# Minibinder variants against a DUF177 domain-containing protein

The surface that this minibinder covered on its target, a DUF177 domain-containing protein, had three parts: a loop rich in acidic residues, a short and largely hydrophobic strand, and one face of a helix. Every structure and outcome here was computed, and nothing about binding was measured.

Target sequence: MKIVFDKIGSTAKPFELEVRGIQMAGILQKSGYHRVLLDANVYGQLELDCDRCGVTYTSPADYALKLTLSDMFSEDKDDLDIIEFLDGVIDLTYILESEINALKESYHYCSKCDDSDEDFEIEY

Starting binder, 88 residues: SPYKERVREMVLRLIEVIKRLMKEFPKGSNEYLFFKDLKKHLEEVAENINIPASEAVETLIRITRDYPTNSEIVRKVIRKAYLIFDQL

Predicted complex (target, then binder):
């Protein structure tokens, strides 16, 4: 799902999409000079694989996502919530895919393996 | 190309962010080690901006697996890196 940056005006533009069982639904709205606000909710069941036993499990996702989208570089410093699309095309599918991929890197073990009191060595 | 030079600037800006973030973590922490290896990878990408996006992403995934963490800041850096590499 791609949207041309310059077509987003002051009127909130609703959007909704789904990738791999995770939905992102919200609005796009011009928020300043070369800036568009993405204000959305991300929700669904995140499918994960345990790094210890390999079992597939799910974790619920349900949180607010606010990003500033820009077609040019910002003078703002270290804001990791500013995303540049330098070709002037917002790719909402990529934003959601990148969110899912980053979320998955925060999960390593299923509940069974995470509750273990074992030391740093794992025996199978 | 002018587009590739703009993407290279995105990479260089993320390197500067990572350099500041590294000061916030103990040198032995997974977060510090993640940032150290990611910074090295981003420096290589900046030197070879024509690297295939799939190759840049594969290295990112390997670094995240080497240094597991629950840090929200690391998660946001990973997300930013994915979005930059997609524009390679």
């Amino acid at each position: 799902m791609k949207i041309v940056f310059d077509k987003i005006g002051s009127t909130a533009k609703p959007f909704e999409l789904e990738v791999r069982g995770i939905q992102m639904a919200g609005i796009l709205q011009k928020s300043g000079y070369h800036r568009v606000l993405l204000d959305a909710n991300v929700y669904g069941q995140l499918e994960l694989d345990c790094d210890r036993c390999g079992v597939t499990y799910t974790s619920p996702a349900d949180y607010a996502l606010k990003l500033t989208l820009s077609d040019m570089f910002s003078e703002d410093k270290d804001d990791l919530d500013i995303i540049e699309f330098l070709d002037g095309v917002i790719d909402l599918t990529y934003i959601l895919e990148s969110e899912i991929n980053a979320l998955k890197e925060s999960y390593h073990y299923c509940s069974k393996c995470d509750d273990s009191d074992e030391d740093f060595e794992i025996e199978y | 190309s002018p587009y590739k030079e703009r993407v290279r600037e995105m990479v260089l800006r993320l390197i500067e962010v990572i350099k500041r973030l590294m000061k916030e973590f103990p040198k032995g922490s997974n977060e510090y080690l993640f940032f150290k290896d990611l910074k090295k990878h981003l420096e290589e990408v900046a030197e070879n901006i024509n690297i295939p996006a799939s190759e840049a992403v594969e290295t990112l995934i390997r670094i995240t697996r080497d240094y597991p963490t629950n840090s929200e800041i690391v998660r946001k850096v990973i997300r930013k890196a994915y979005l930059i590499f997609d524009q390679l």

The binder's fourth helix made most of the contacts. Its Leu83 sat between the target's strand and helix, while Lys76, Arg79 and Lys80 paired with acidic target residues. The first helix lay against target Phe73 and Leu86, and the third reached target Glu105. Each round introduced mutations into the best design so far, which we'll call the template.

Round 1. With T69S/R79I, the modelled complex seemed far more loosely bound than the start. Binder Arg79 had formed salt bridges with target Asp81 and Glu99 and a hydrogen bond to the backbone of target Leu80. Isoleucine merely rested against the target helix. Binder loop residue 69 only grazed the target either way, so the lost charge pairs were the likelier cause.

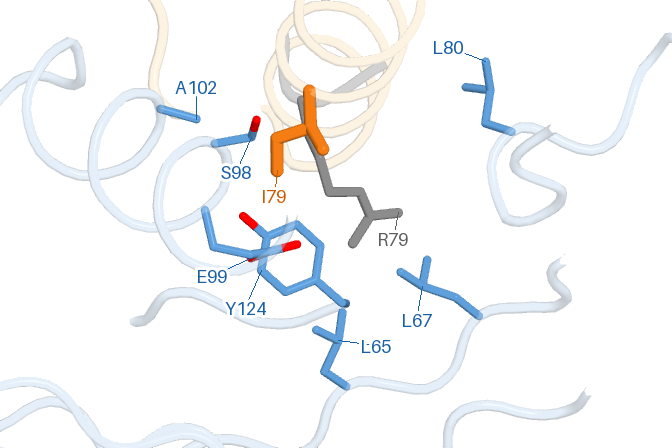
R79I near target Leu80, Ser98 and Glu99, with the old side chain gray, the new one orange and target residues blue. The close-ups each come from a single predicted structure, whose polar contacts are dashed; the description keeps to bonds found in a majority of the models.

Round 2. Upon N70P/L83P, the complex was predicted to form less readily. Binder Leu83 had nestled among target Ile83, Tyr94, Ile95 and Ser98, whereas proline reached only Ile83 and Phe85 on the target strand. Proline may also have strained the fourth helix. In the binder's loop, position 70 lost a faint contact with target Ser106.

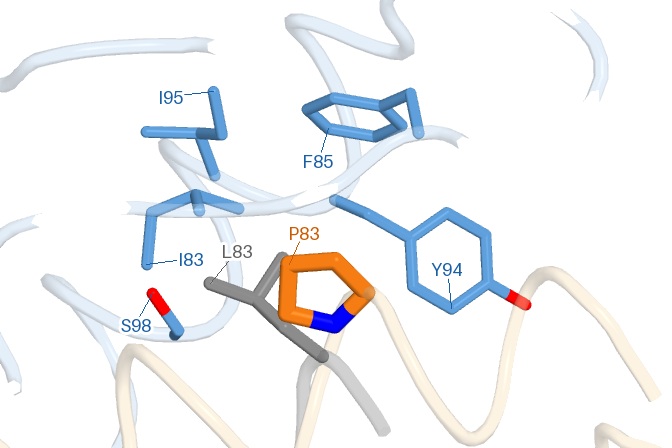
L83P among target Ile83, Phe85, Tyr94 and Ile95.

Round 3. Judged against the template, E9M/L83Y conferred greatly diminished predicted binding. On the first helix, Met9 lay against target Phe73, as glutamate had. Binder Tyr83 gained a backbone hydrogen bond with target Tyr94 but lost target Ile95 and Ser98. Perhaps its bulky, polar-tipped ring fitted this hydrophobic site poorly.

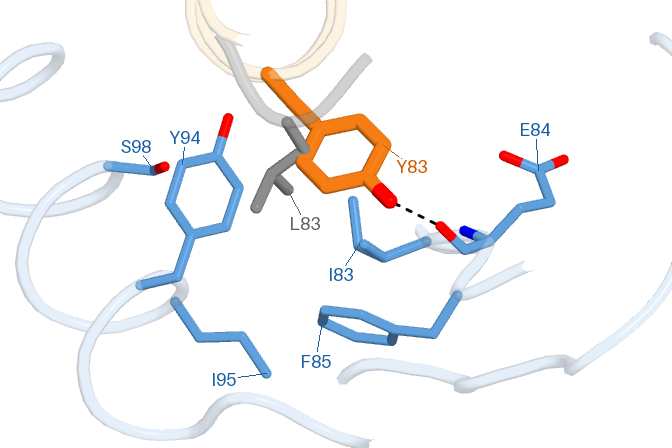
L83Y with target Ile83, Tyr94, Ile95 and Ser98.

Round 4. R13I/R75Y: a worse binder, by prediction. On the fourth helix, Tyr75 added hydrogen bonds to target Glu99 and Tyr124. On the first, however, Ile13 could not replace arginine's hydrogen bond to the backbone of target Ser74, and contacts with target Glu105 and His108 fell away. The losses apparently outweighed the gains.

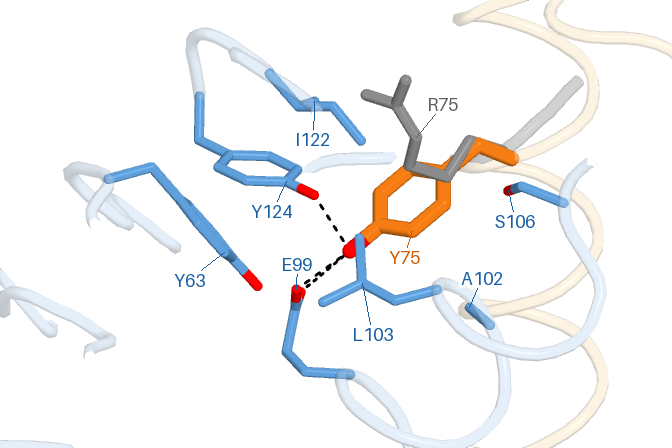
R75Y with target Glu99, Leu103, Ile122 and Tyr124.

Round 5. Now, when it came to L83Q/Q87T, computed binding got far worse. Binder Gln87 had hydrogen-bonded to the backbone of target Glu84 and Leu86, and the shorter threonine held no lasting contact. Binder Gln83 put a polar amide into a hydrophobic site and lost target Ile95. Both changes plausibly hurt.

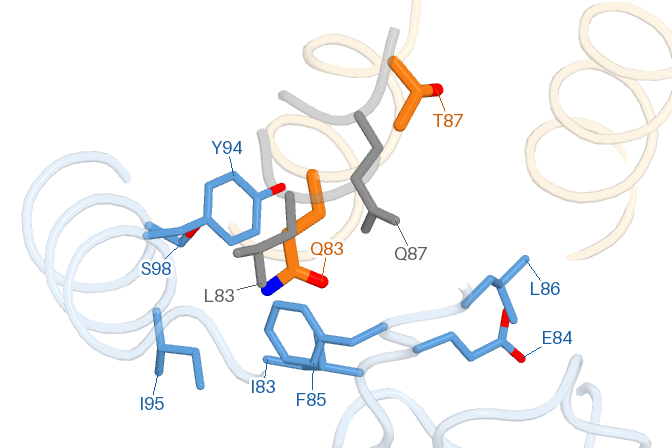
L83Q/Q87T with target Glu84, Leu86, Tyr94 and Ile95.

Round 6. With V17I/L83F, the modelled complex seemed about as tightly bound, so the template stayed. First-helix Ile17 lay against target Lys77, Asp78 and Leu80, a loop that valine had only brushed. Binder Phe83 traded target Ile95 and Ser98 for Glu84 and Phe85. Either a nonpolar ring was acceptable here, or Ile17 offset its cost.

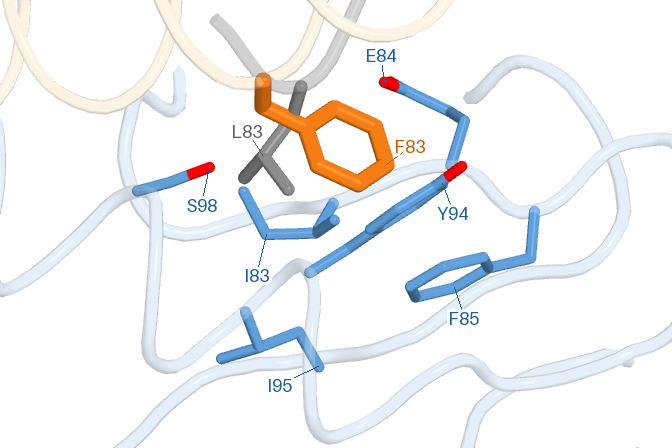
L83F among target Ile83, Glu84, Phe85 and Tyr94.

Round 7. Upon Y82F/L83V, the complex was expected to form less readily. Binder Phe82 kept tyrosine's packing against target Ser98 and Asn101. Its neighbor Val83, like proline earlier, touched the target strand but lost the target helix, suggesting that it was too short to span the two.

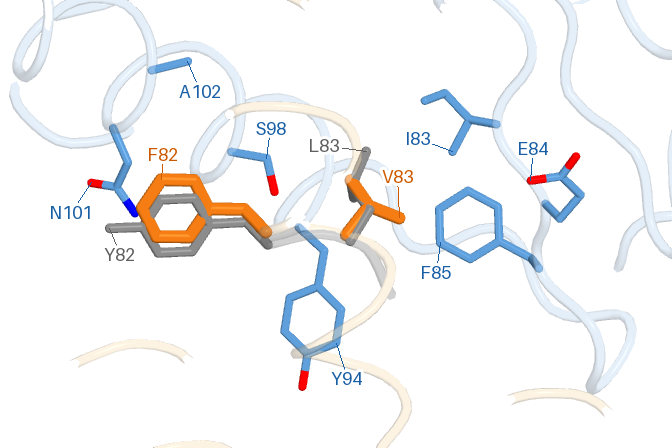
Y82F/L83V with target Ile83, Phe85, Ser98 and Asn101.

Round 8. Judged against the template, I78F conferred improved predicted binding, and it was carried forward. This fourth-helix position had touched target Ala102 and Glu105, and now covered Asn101 and Ala102. The binder's nearby loop gained contacts with target Tyr107, although hydrogen bonds to target Glu105 and Leu80 disappeared. The broad ring probably fitted better over the small alanine.

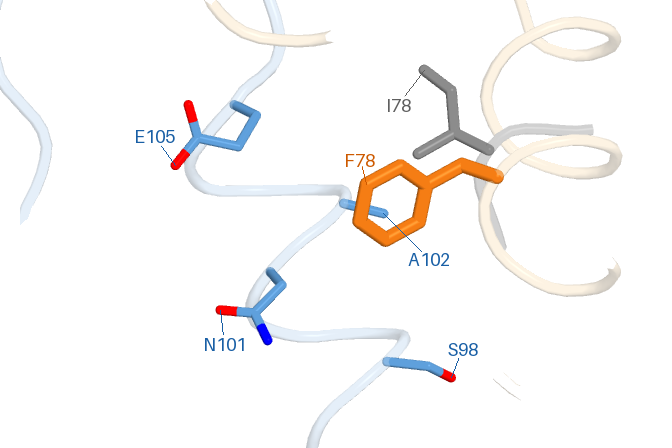
I78F beside target Asn101, Ala102 and Glu105.

Round 9. M10L/R20K: a better binder in the prediction, and the new template. On the first helix, Leu10 kept methionine's contacts with target Phe73 and Leu86 and added Glu84. Binder Lys20 preserved arginine's salt bridge with target Asp78. Snugger packing by leucine was a reasonable explanation, though neither mutation was tested alone.

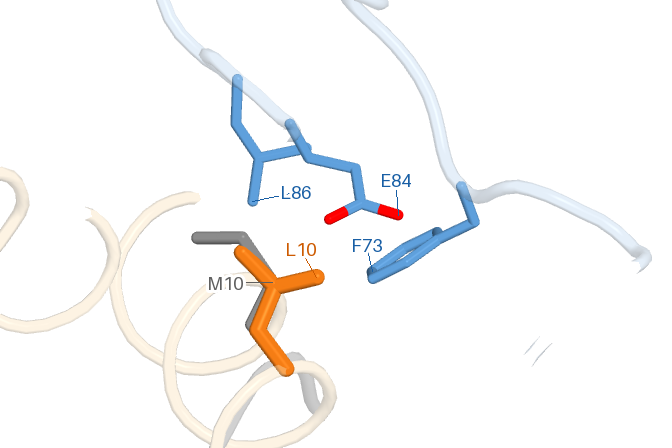
M10L among target Phe73, Glu84 and Leu86.

Round 10. When it came to R75W/Y82F, predicted binding stayed about where it was. Binder Trp75 leaned on target Tyr63, Ala102 and Leu103, where arginine had made only glancing contact. Meanwhile, binder Phe82 lacked the hydrogen bond to target Asn101, and binder Arg79 lost its salt bridge to target Asp81. These effects may have cancelled, and neither mutation was kept.

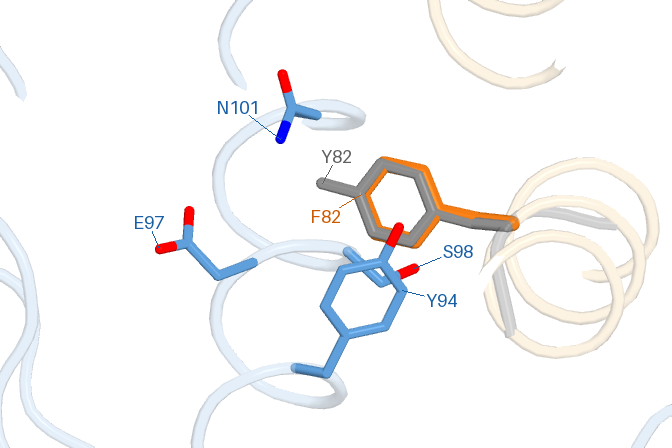
Y82F with target Tyr94, Glu97, Ser98 and Asn101.

Round 11. With K20A/D86V, the modelled complex seemed more tightly bound, and this became the template. Near the end of the fourth helix, Asp86 had sat close to target Asp91, two negative charges together. Valine removed that pairing and still touched target Tyr94. Binder Ala20 gave up the salt bridge to target Asp78, so relieving repulsion may have mattered more than keeping that attraction.

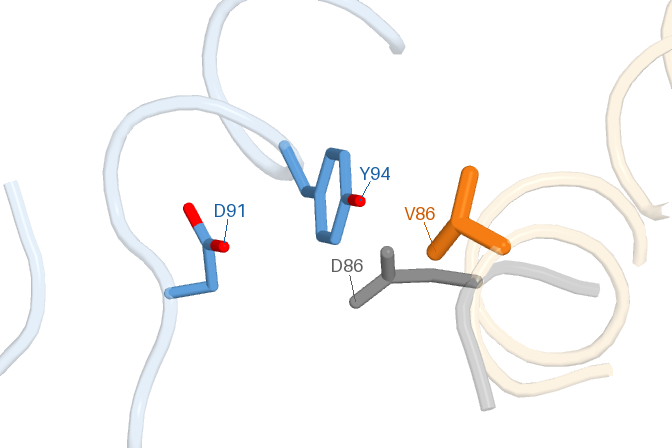
D86V beside target Asp91 and Tyr94.

Round 12. Upon F78Y/R79P, the complex was predicted to form less readily. Binder Tyr78 covered target Asn101 and Ala102, just as phenylalanine had. Binder Pro79, however, surrendered the salt bridges to target Asp81 and Glu99 and the packing against target Leu67 and Ile83. Those losses, with a proline inside a helix, offered the likelier explanation.

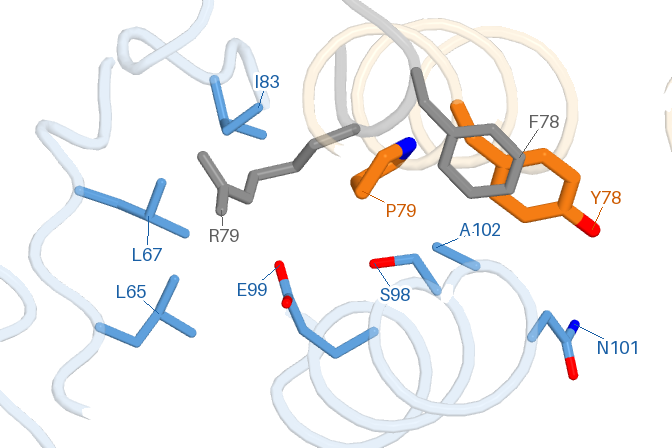
F78Y/R79P with target Leu67, Ile83, Glu99 and Asn101.

Round 13. Judged against the template, L83Q conferred diminished binding in the model. Glutamine still reached target Ile83, Tyr94 and Ile95, and even hydrogen-bonded to that tyrosine's backbone, but it lost target Ser98. Binder Arg79 also lost its bridge to target Asp81. One hydrogen bond presumably did not repay the cost of taking an amide out of water.

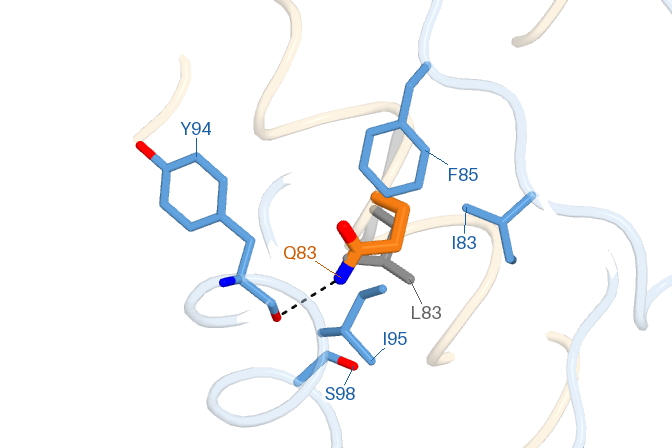
L83Q among target Ile83, Tyr94, Ile95 and Ser98.

Round 14. V77L: essentially no change in predicted binding, and no change of template. Either side chain at this fourth-helix position rested on target Leu80, while binder Lys80 lost its contact with that residue. The extra carbon seemed to add little.

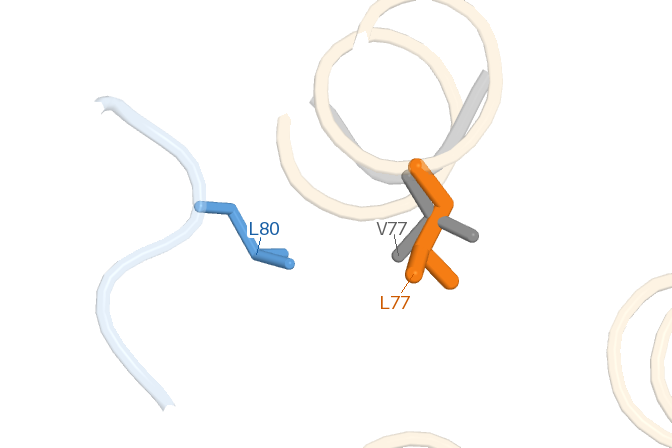
V77L next to target Leu80.

Round 15. Now, for Y82F alone, computed binding stayed about where it was. The binder's ring still lay across target Glu97, Ser98 and Asn101, and only the hydrogen bond to that asparagine went. The hydroxyl therefore appeared dispensable, which pointed to L83V as the trouble in round 7. The template kept its tyrosine.

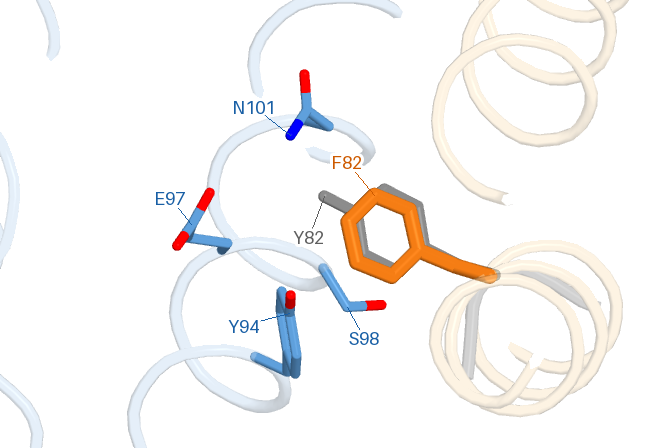
Y82F against target Glu97, Ser98 and Asn101.

Round 16. With R6I/L10Y, the modelled complex seemed more loosely bound. Both first-helix positions stayed against target Phe73 and Leu86, but binder Ile6 lacked arginine's hydrogen bond to the backbone of that leucine. This may have been the cost, though the bulkier binder Tyr10 could have contributed.

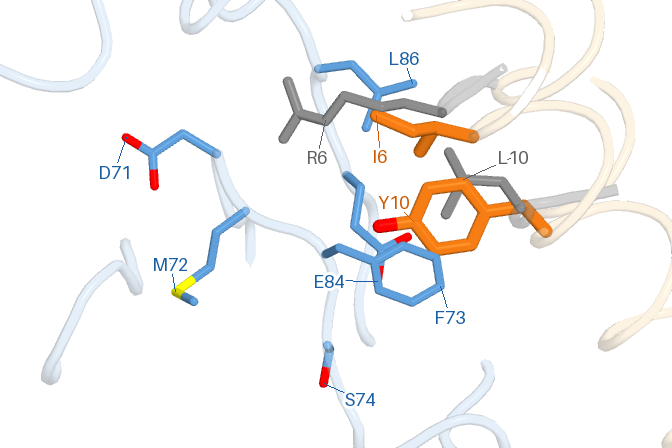
R6I/L10Y with target Phe73, Glu84 and Leu86.

Round 17. Upon R65S/R79L, the complex was expected to form less readily. On the third helix, Ser65 lost arginine's salt bridge with target Glu105. Binder Leu79 touched target Ser98 and Glu99 but could form neither of the old salt bridges. Removing two positive charges probably suited this acidic surface poorly.

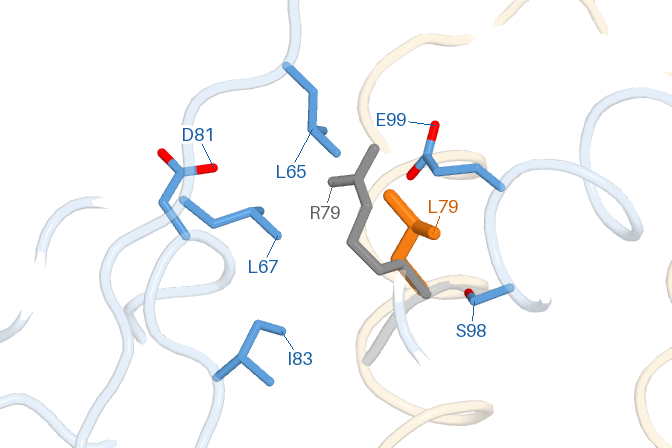
R79L with target Asp81, Ser98 and Glu99.

Round 18. Judged against the template, P2I conferred no appreciable change in predicted binding, and it was not kept. At the start of the first helix, neither proline nor isoleucine stayed in touch with the target, which presumably explained the indifference.

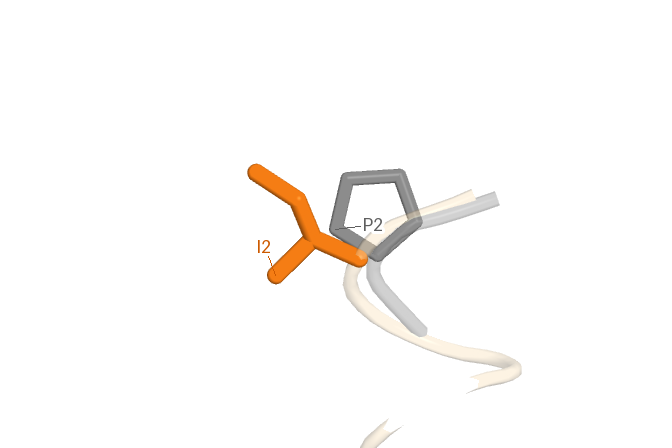
P2I, with no target residue close enough to be drawn.

Round 19. L10Y/R13E: about the same computed binding, so the template stood. Binder Tyr10 added hydrogen bonds to target Glu84. Binder Glu13 replaced a like-charge encounter with target Lys77 by a salt bridge, but lost the hydrogen bond to the backbone of target Ser74. Packing elsewhere against target Phe73, Leu80 and Ile83 also slipped, perhaps offsetting the gains.

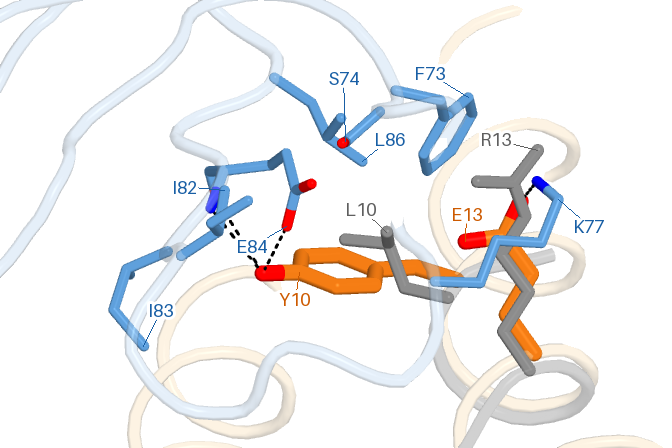
L10Y/R13E with target Phe73, Ser74, Lys77 and Glu84.

The best design overall was the one from round 11. It differed from the start by M10L/R20A/I78F/D86V and was predicted to bind far better, with a confidently modelled interface.

Final sequence: SPYKERVRELVLRLIEVIKALMKEFPKGSNEYLFFKDLKKHLEEVAENINIPASEAVETLIRITRDYPTNSEIVRKVFRKAYLIFVQL

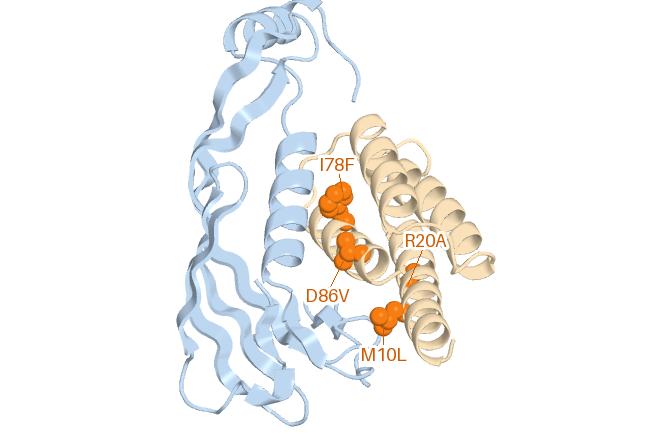
The whole final complex, with the target pale blue, the binder pale orange and side chains that differ from the start as orange spheres.

So what did this target want from a binder? On the fourth helix, the predictions favored phenylalanine at 78, over target Asn101 and Ala102, and leucine at 83, spanning the target's strand and helix. They also appeared to favor arginine at 79, paired with target Asp81 and Glu99: every variant without it fared worse, though each carried a second mutation. Either tyrosine or phenylalanine served at binder position 82, and valine or leucine at 77.

Around that core, and on the evidence of paired mutations only, the predictions favored leucine at binder position 10 and an uncharged side chain at 86, near target Asp91. Binder Arg6 and Gln87, which held the target's backbone, looked worth keeping, as did Arg65, while the salt bridge from position 20 was expendable. The things to avoid were short or polar side chains at 83, proline within the fourth helix, and losing positive charge where the center of the interface met the target's acidic residues.